Binder design against a DUF3788 domain-containing protein from Bacillota

Target sequence: MTEHDKVRFETVKFMRGKYRLDEVAGMYYDIPCLKFRQGKKTIVSINLYDDHYDFQIVLGKAEREKFEAVKHEFPLEIQELYDRERTLHDGKWLLIRVADLKTLEAVKKLILIKKKPNRSLFQKKMPCIANADIAAIYVCITPALPKNSEKCQFRI

Starting minibinder sequence: MTKEEALKKIIELWGDADELKEFFGEDLNPTLEQVARLKFFAEFRGNEELYAYLEQLFEIIKNQ

Co-folded model of the target and the binder:
């Protein structure tokens, strides 16, 4: 199992453990993505590549204020990304390549800034997407992915 | 619907034509990636109408 496989698995585990959000397969441009949604809003999404994912988040005014208070705790490349991205219509879009556990820890902090955990209200009594269902969703939406080379993307 | 008609609706819903030109370019001829980025903004805001017109613009540009 590659580090990328661990990183993707831990991302989904983190999201499911901290939040009750709808998991929706989709496309970002021509890249398959998994969207974590609440109602009409996408909270965060990940764009799925063979050896990494790209994490997408938009920080509104309140979230930017929270991030700026703790910006120095983030890796320098994330600080630099934040500084160079313009604020568009009250949103600052960040796209972060995630291929290792160190970067994932930074992404977890961003997710916590975006949304406070609310796991106690959502005891997983509702039908949930199993790991096999996640893999099936990826296979169904990814005609651009090499079919045989990705058979272990969600294994383990 | 034409590319120009879709862009007109997107400008109306965005509410700031100068900001949109800054993002899409002065000629309002965005790349597919630029349109996809704005679709994500619409999803962030829960703006389903804006998302729908951005999706139409995406398909128009994709099929040119």
């Amino acid at each position: 199992m590659t580090e990328h496989d661990k990183v993707r698995f831990e991302t989904v585990k983190f999201m499911r453990g901290k939040y009750r959000l709808d998991e929706v397969a989709g496309m970002y441009y021509d890249i398959p993505c998994l969207k974590f949604r609440q109602g009409k809003k996408t909270i965060v999404s990940i764009n799925l590549y063979d050896d990494h994912y790209d994490f997408q988040i938009v920080l509104g005014k309140a979230e930017r204020e929270k991030f700026e208070a703790v910006k120095h705790e983030f890796p320098l490349e994330i600080q630099e990304l934040y500084d160079r991205e313009r604020t568009l219509h009250d949103g600052k879009w960040l796209l972060i390549r995630v291929a290792d556990l160190k970067t994932l820890e930074a992404v977890k902090k961003l997710i916590l800034i975006k949304k406070k955990p609310n796991r106690s209200l959502f005891q997983k009594k509702m039908p949930c997407i199993a790991n096999a269902d996640i893999a099936a969703i990826y296979v169904c939406i990814t005609p651009a992915l090499p079919k045989n080379s990705e058979k272990c993307q969600f294994r383990i | 619907m034409t590319k120009e008609e879709a862009l007109k609706k997107i400008i109306e819903l965005w509410g700031d034509a100068d900001e949109l030109k800054e993002f899409f370019g002065e000629d309002l001829n965005p790349t597919l990636e630029q349109v996809a980025r704005l679709k994500f903004f619409a999803e962030f805001r829960g703006n389903e109408e804006l998302y729908a017109y951005l999706e139409q613009l995406f398909e128009i540009i994709k099929n040119q």

All structures and binding outcomes here are computed predictions, not experimental measurements.

1. Is the binder predicted to bind better or worse after A36→G/F41→Y? Result: Worse. In the binder's third helix, A36 rests against target Y28 and Y29, whereas glycine only grazes Y29. Binder Y41 adds hydrogen bonds to the backbone of target L88 and G91 but loses phenylalanine's contact with target W93. Binder F44 gains contacts, while W14 loses its backbone hydrogen bond to target H89. The lost packing and glycine's poor helix propensity may outweigh the gains.

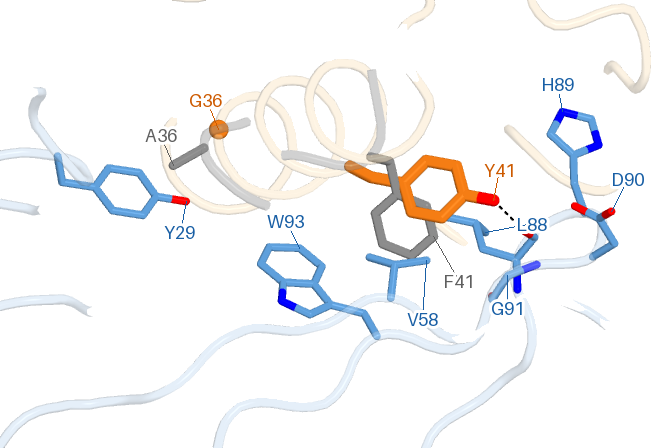
F41→Y/A36→G near target Y29, V58, L88, G91 and W93, with old side chains gray, new ones orange and target residues blue. Here and below, any dashes link polar atoms that lie close in one sampled model; the text counts only contacts that most of the models share.

2. What would you expect W14→N/R37→I to do to binding strength? Result: Probably weaken it greatly. The variant cannot be reliably placed on the target. In the incumbent, first-helix W14 covers target L88 and H89, and third-helix R37 forms a salt bridge with target E85 while lying against W93. Asparagine lacks the broad ring and isoleucine the charge, so either could be responsible.

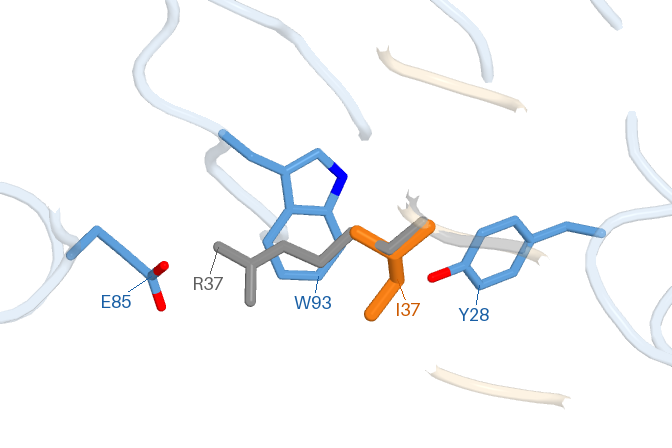
R37→I overlaid on the incumbent's pose, near target Y28, E85 and W93.

3. Where does E43→Y/F58→L land in predicted binding, relative to the incumbent? Result: Far below it, with no dependable binding geometry. Binder E43, in the third helix, pairs with target K35 and R37 and makes a backbone hydrogen bond with T42. Tyrosine cannot supply those salt bridges. In the binder's fourth helix, leucine also replaces an aromatic partner of target Y29.

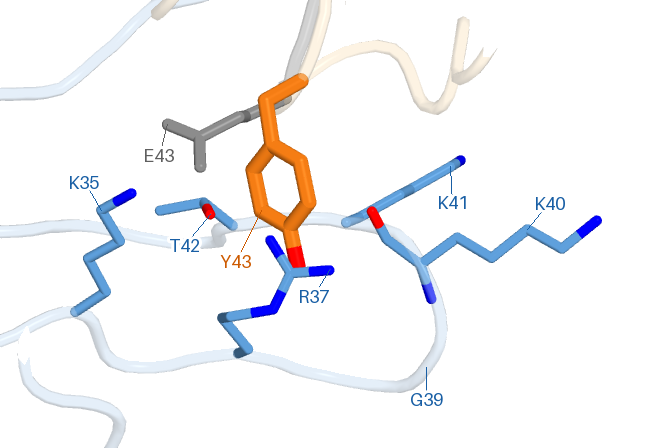
E43→Y overlaid on the incumbent's pose, near target K35, R37 and T42.

4. What is the predicted impact of E33→V/F40→L/F41→W/E43→S on binding strength? Result: It decreases sharply, and the complex is uncertain. All four sites lie in the binder's third helix, where E33 only brushes the target. Binder F40 sits against target Q56, I57, V58 and W93, a surface leucine may underfill. Tryptophan could crowd the neighboring site, and serine gives up binder E43's salt bridges.

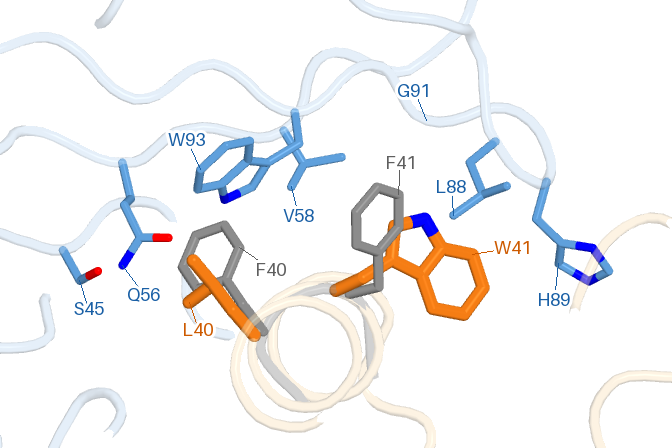
F41→W/F40→L overlaid on the incumbent's pose, near target Q56, V58, L88 and W93.

5. Would F40→R/F41→Y/E43→K/E48→R be expected to bind any differently from the incumbent? Result: Yes, much more weakly, and no trustworthy pose emerges. Binder E48, in the fourth helix, normally pairs with target K40. Reversing its charge and that of binder E43 plausibly causes repulsion from target K35, R37 and K40, while both central phenylalanines become more polar.

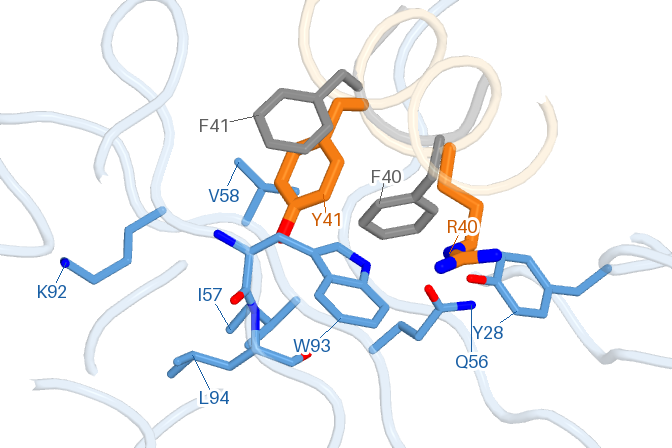
F40→R/F41→Y overlaid on the incumbent's pose, near target Q56, I57, V58 and W93.

6. Would E19→A/F40→D/E43→D/F44→R be predicted to mature affinity? Result: No, it erodes affinity severely, leaving the binder's placement unclear. Alanine cannot make the side-chain hydrogen bonds from second-helix E19 to target H89. Charges replace binder F40 and F44, which both touch hydrophobic target V58, and the acid at binder position 43 shortens. Burying charge is a plausible cost.

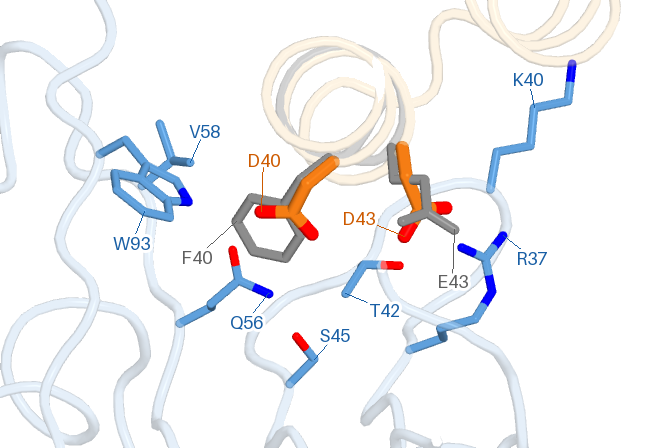
E43→D/F40→D overlaid on the incumbent's pose, near target R37, T42, V58 and W93.

7. Should predicted binding be better or worse after F40→W/F41→W/E43→L/R45→A? Result: Far worse, with no convincing docked arrangement. Adjacent tryptophans may be too bulky for the surface around target V58 and W93. The binder's third helix also gives up the E43 salt bridges and the hydrogen bond from R45 to the backbone of target H89.

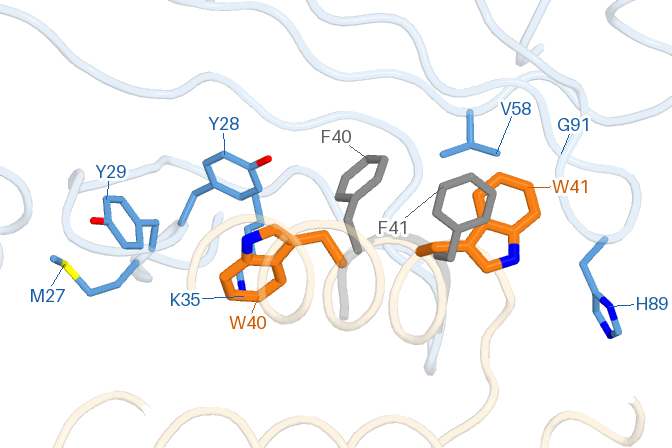
F40→W/F41→W overlaid on the incumbent's pose, near target Y28, V58, H89 and G91.

8. What, if anything, would you expect L28→F/F44→S to do to binding strength? Result: Probably strengthen it greatly, so this variant becomes the incumbent. Binder position 28 lies in a loop and makes no lasting target contact with either side chain. Serine at binder position 44 still touches target V58 but loses phenylalanine's contact with K114, and binder R45 gains a salt bridge with target D90. A smaller residue may let the helix seat better, or F28 may stabilize the binder, but their contributions cannot be separated.

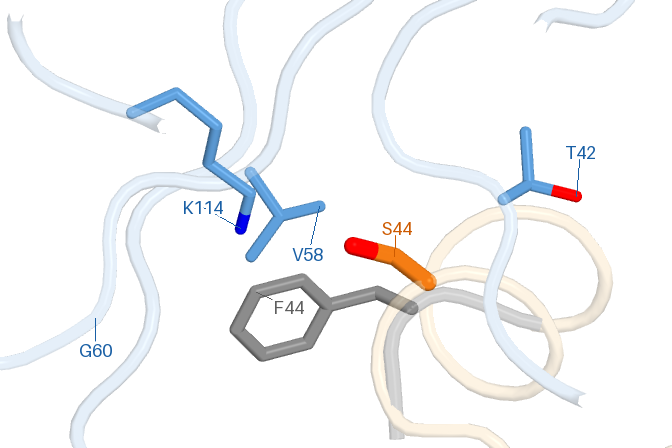
F44→S near target T42, V58, G60 and K114.

9. Where does the modelled binding of L32→W/F41→I/R45→D/E59→Q stand against the incumbent? Result: Above it, and all four substitutions are carried forward. Third-helix W32 reaches target Y28 as well as the Y29 that leucine touched, a good setting for an aromatic ring. Binder I41 keeps target L88 but releases V58 and G91. Binder D45 loses the salt bridge to target D90 and only skims K41, and position 59 stays off the interface. Elsewhere, binder F40 gains target T42 and V44, and binder F23 gains R86. This wider packing may outweigh the losses, which include binder A36's tyrosine contacts and E43's pairing with target R37.

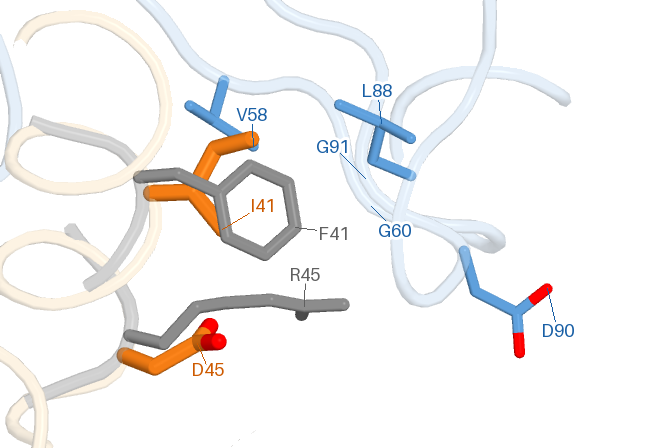
F41→I/R45→D near target V58, L88, D90 and G91.

10. How does E19→N/E22→R/F23→Q/E43→D affect computed binding strength? Result: It decreases greatly. In the binder's second helix, N19 loses the contact with target L88 and the hydrogen bond to H89, and Q23 keeps L88 but loses R86. Binder position 22 only grazes target R86, before and after. Binder D43 pairs with both target K35 and R37, although binder S44 loses its hydrogen bond to the backbone of target T42. A looser hold on the target's R86–H89 loop may explain the drop.

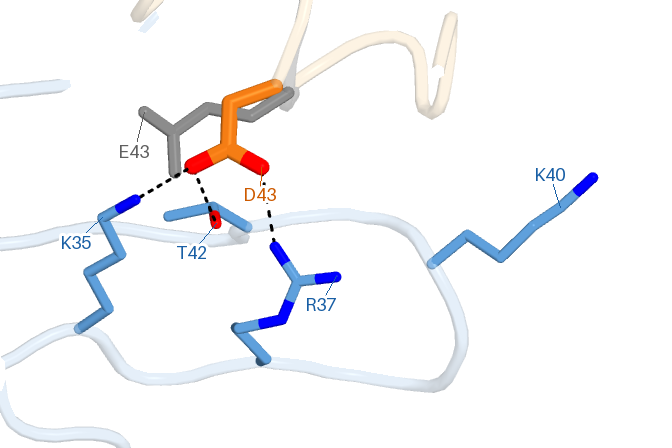
E43→D near target K35, R37, K40 and T42.

11. Would F40→E/E48→D leave predicted binding any different from the incumbent's? Result: Yes, much weaker. Binder D48 preserves the salt bridge with target K40. Binder E40, however, retains only target Q56 and W93, losing T42, V44, S45, I57 and V58. Despite a few gains nearby, the likeliest cause is an acid sitting where a hydrophobic ring fitted.

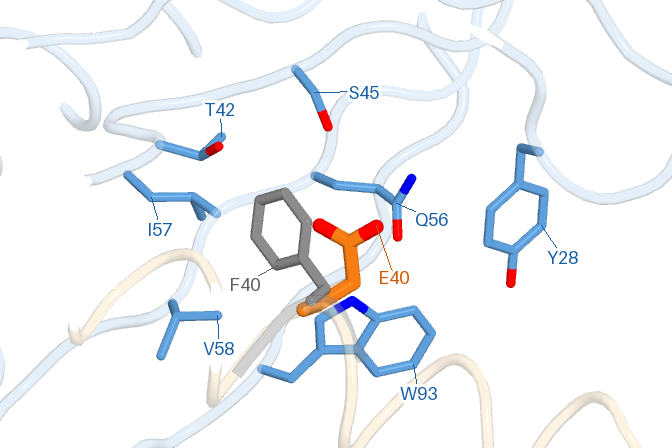
F40→E near target T42, Q56, I57, V58 and W93.

12. Is L38→H/E48→Q expected to be an affinity-maturing change? Result: No, it erodes affinity heavily, and the binding mode is unresolved. Glutamine cannot reproduce binder E48's salt bridge with target K40. Third-helix L38 scarcely meets target L88, so histidine there might instead disturb the binder's own packing.

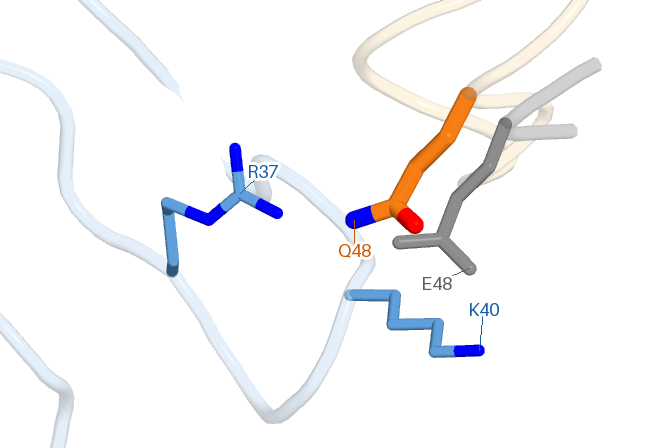
E48→Q near target R37 and K40.

13. Is binding predicted to be better or worse after E19→Q/E22→D/F40→W/E48→A? Result: Much worse, despite new polar contacts. Binder Q19 adds a hydrogen bond to the backbone of target T87, D22 pairs with target R86, and W40 hydrogen-bonds to target Q56. However, W40 loses target V44 and I57, and binder A48 gives up the salt bridge with target K40. Binder W32 also leaves target Y28, and S44 loses its bond to target T42. The new bonds apparently cannot offset these losses.

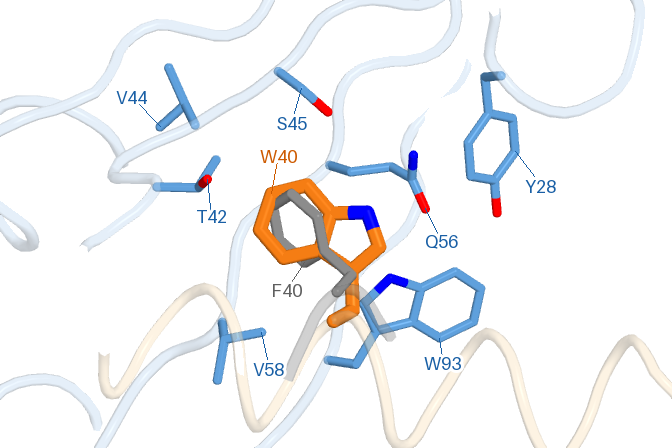
F40→W near target T42, V44, Q56, V58 and W93.

14. What would you expect F23→E/F40→S/E43→L/E48→D to do to binding? Result: Probably weaken it greatly, and no credible complex is obtained. The binder loses the rings that cover target R86 and L88 (F23) and the target's central strands (F40). Leucine cannot pair with target K35, and the acid facing target K40 shortens. Several of these losses probably combine.

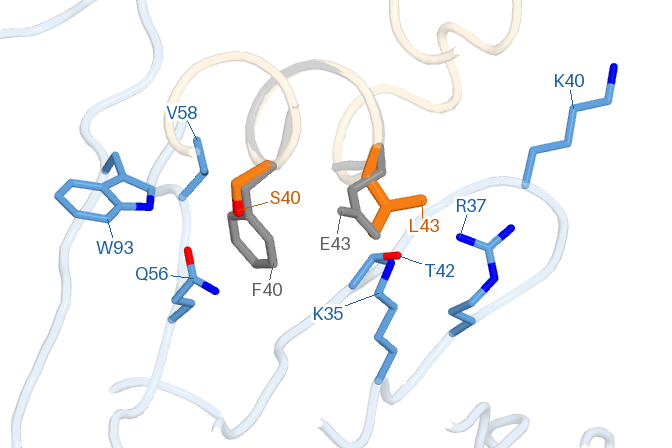
F40→S/E43→L overlaid on the incumbent's pose, near target K35, T42, V58 and W93.

15. How does F23→L/A36→V compare with the incumbent in predicted binding? Result: It falls far below. Binder L23 hardly reaches target R86 and L88, which phenylalanine covered. Binder V36 meets target Y28 more fully than alanine did, but binder W32 loses that tyrosine, F40 loses target V44, and S44 loses its bond to target T42. Leucine may be too small, and valine may nudge the third helix out of position.

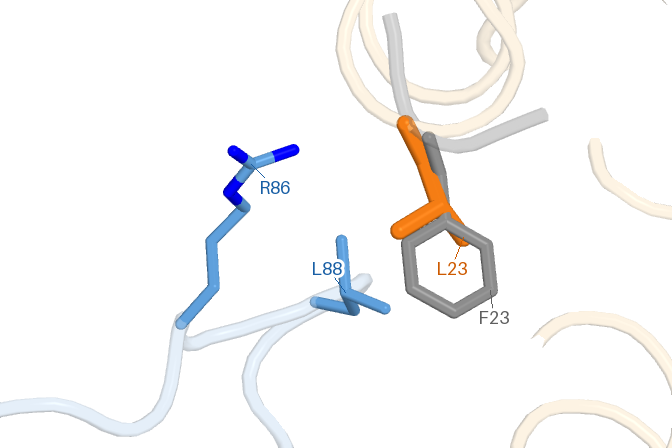
F23→L near target R86 and L88.

16. What is the expected effect of F23→H/F40→L/E48→D/K62→H on binding strength? Result: It decreases steeply. Binder L40 keeps only target W93, H23 loses target R86, and D48 touches target K40 without forming the salt bridge. Fourth-helix H62 meets target Y29 as lysine did. Binder S44 trades its hydrogen bond to target T42 for one to K114, while binder W14 loses its bond to target H89 and W32 leaves Y28. The shrunken footprint at position 40 suggests that hydrophobicity alone is insufficient there.

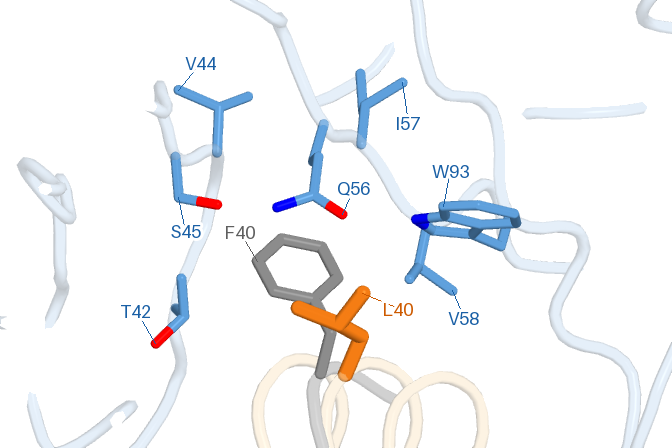
F40→L near target T42, V44, Q56, V58 and W93.

17. Would W14→Y/I41→F/S44→E/G46→D be predicted to bind any differently from the incumbent? Result: Yes, far more weakly, with no reliable placement. Tyrosine offers target L88 and H89 a smaller ring, and binder position 41 regains its original bulk. Glutamate puts a longer, charged side chain where binder S44 meets target T42 and V58. Binder G46, which only skirts target K40 and K41, may provide a loop shape that aspartate disfavors. No single cause can be identified.

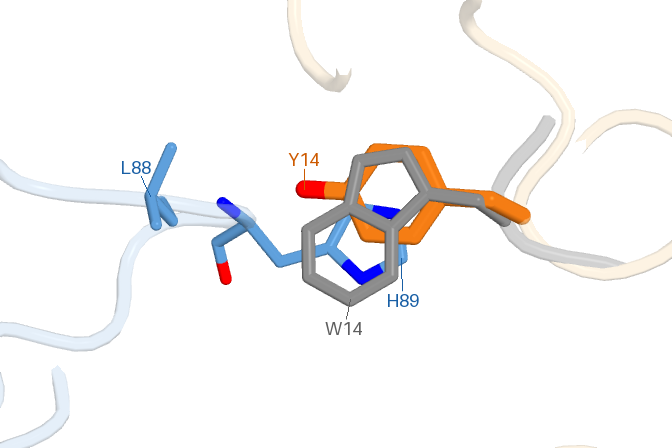
W14→Y overlaid on the incumbent's pose, near target L88 and H89.

The best design overall is variant 9, which carries L28→F/L32→W/F41→I/F44→S/R45→D/E59→Q. It is predicted to bind far better than the start, with a confidently modelled interface.

Final sequence: MTKEEALKKIIELWGDADELKEFFGEDFNPTWEQVARLKFIAESDGNEELYAYLEQLFQIIKNQ

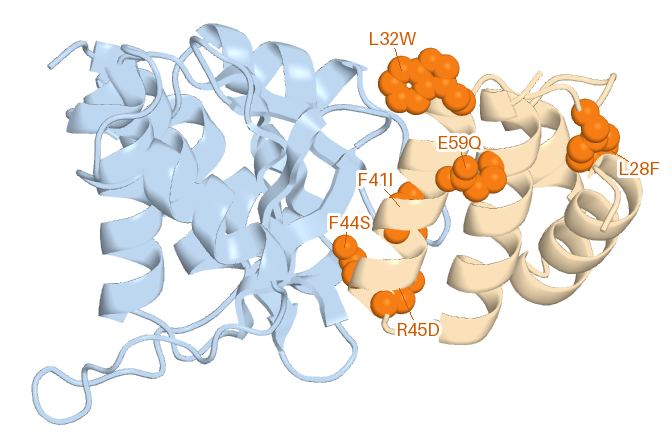
The final complex, with the target pale blue, the binder pale orange and side chains that differ from the start as orange spheres.

Since substitutions always come in groups, the preferences at individual positions are inferences. The predictions favor phenylalanine at binder position 40, spread across target T42, V44, S45, Q56, I57, V58 and W93, with the more compact I41 and S44 nearby. They favor binder W14, E19, F23 and R37 around the target's E85–H89 loop, supplying aromatic cover, hydrogen bonds and a salt bridge. Binder W32, F58 and K62 meet target Y29, with W32 also reaching Y28, and glutamates at binder positions 43 and 48 pair with target K35 and K40.

The predictions argue against replacing binder F23 or F40, even with another hydrophobic residue, against removing or reversing the charges facing the target's lysines, and against trading close packing for extra polar contacts.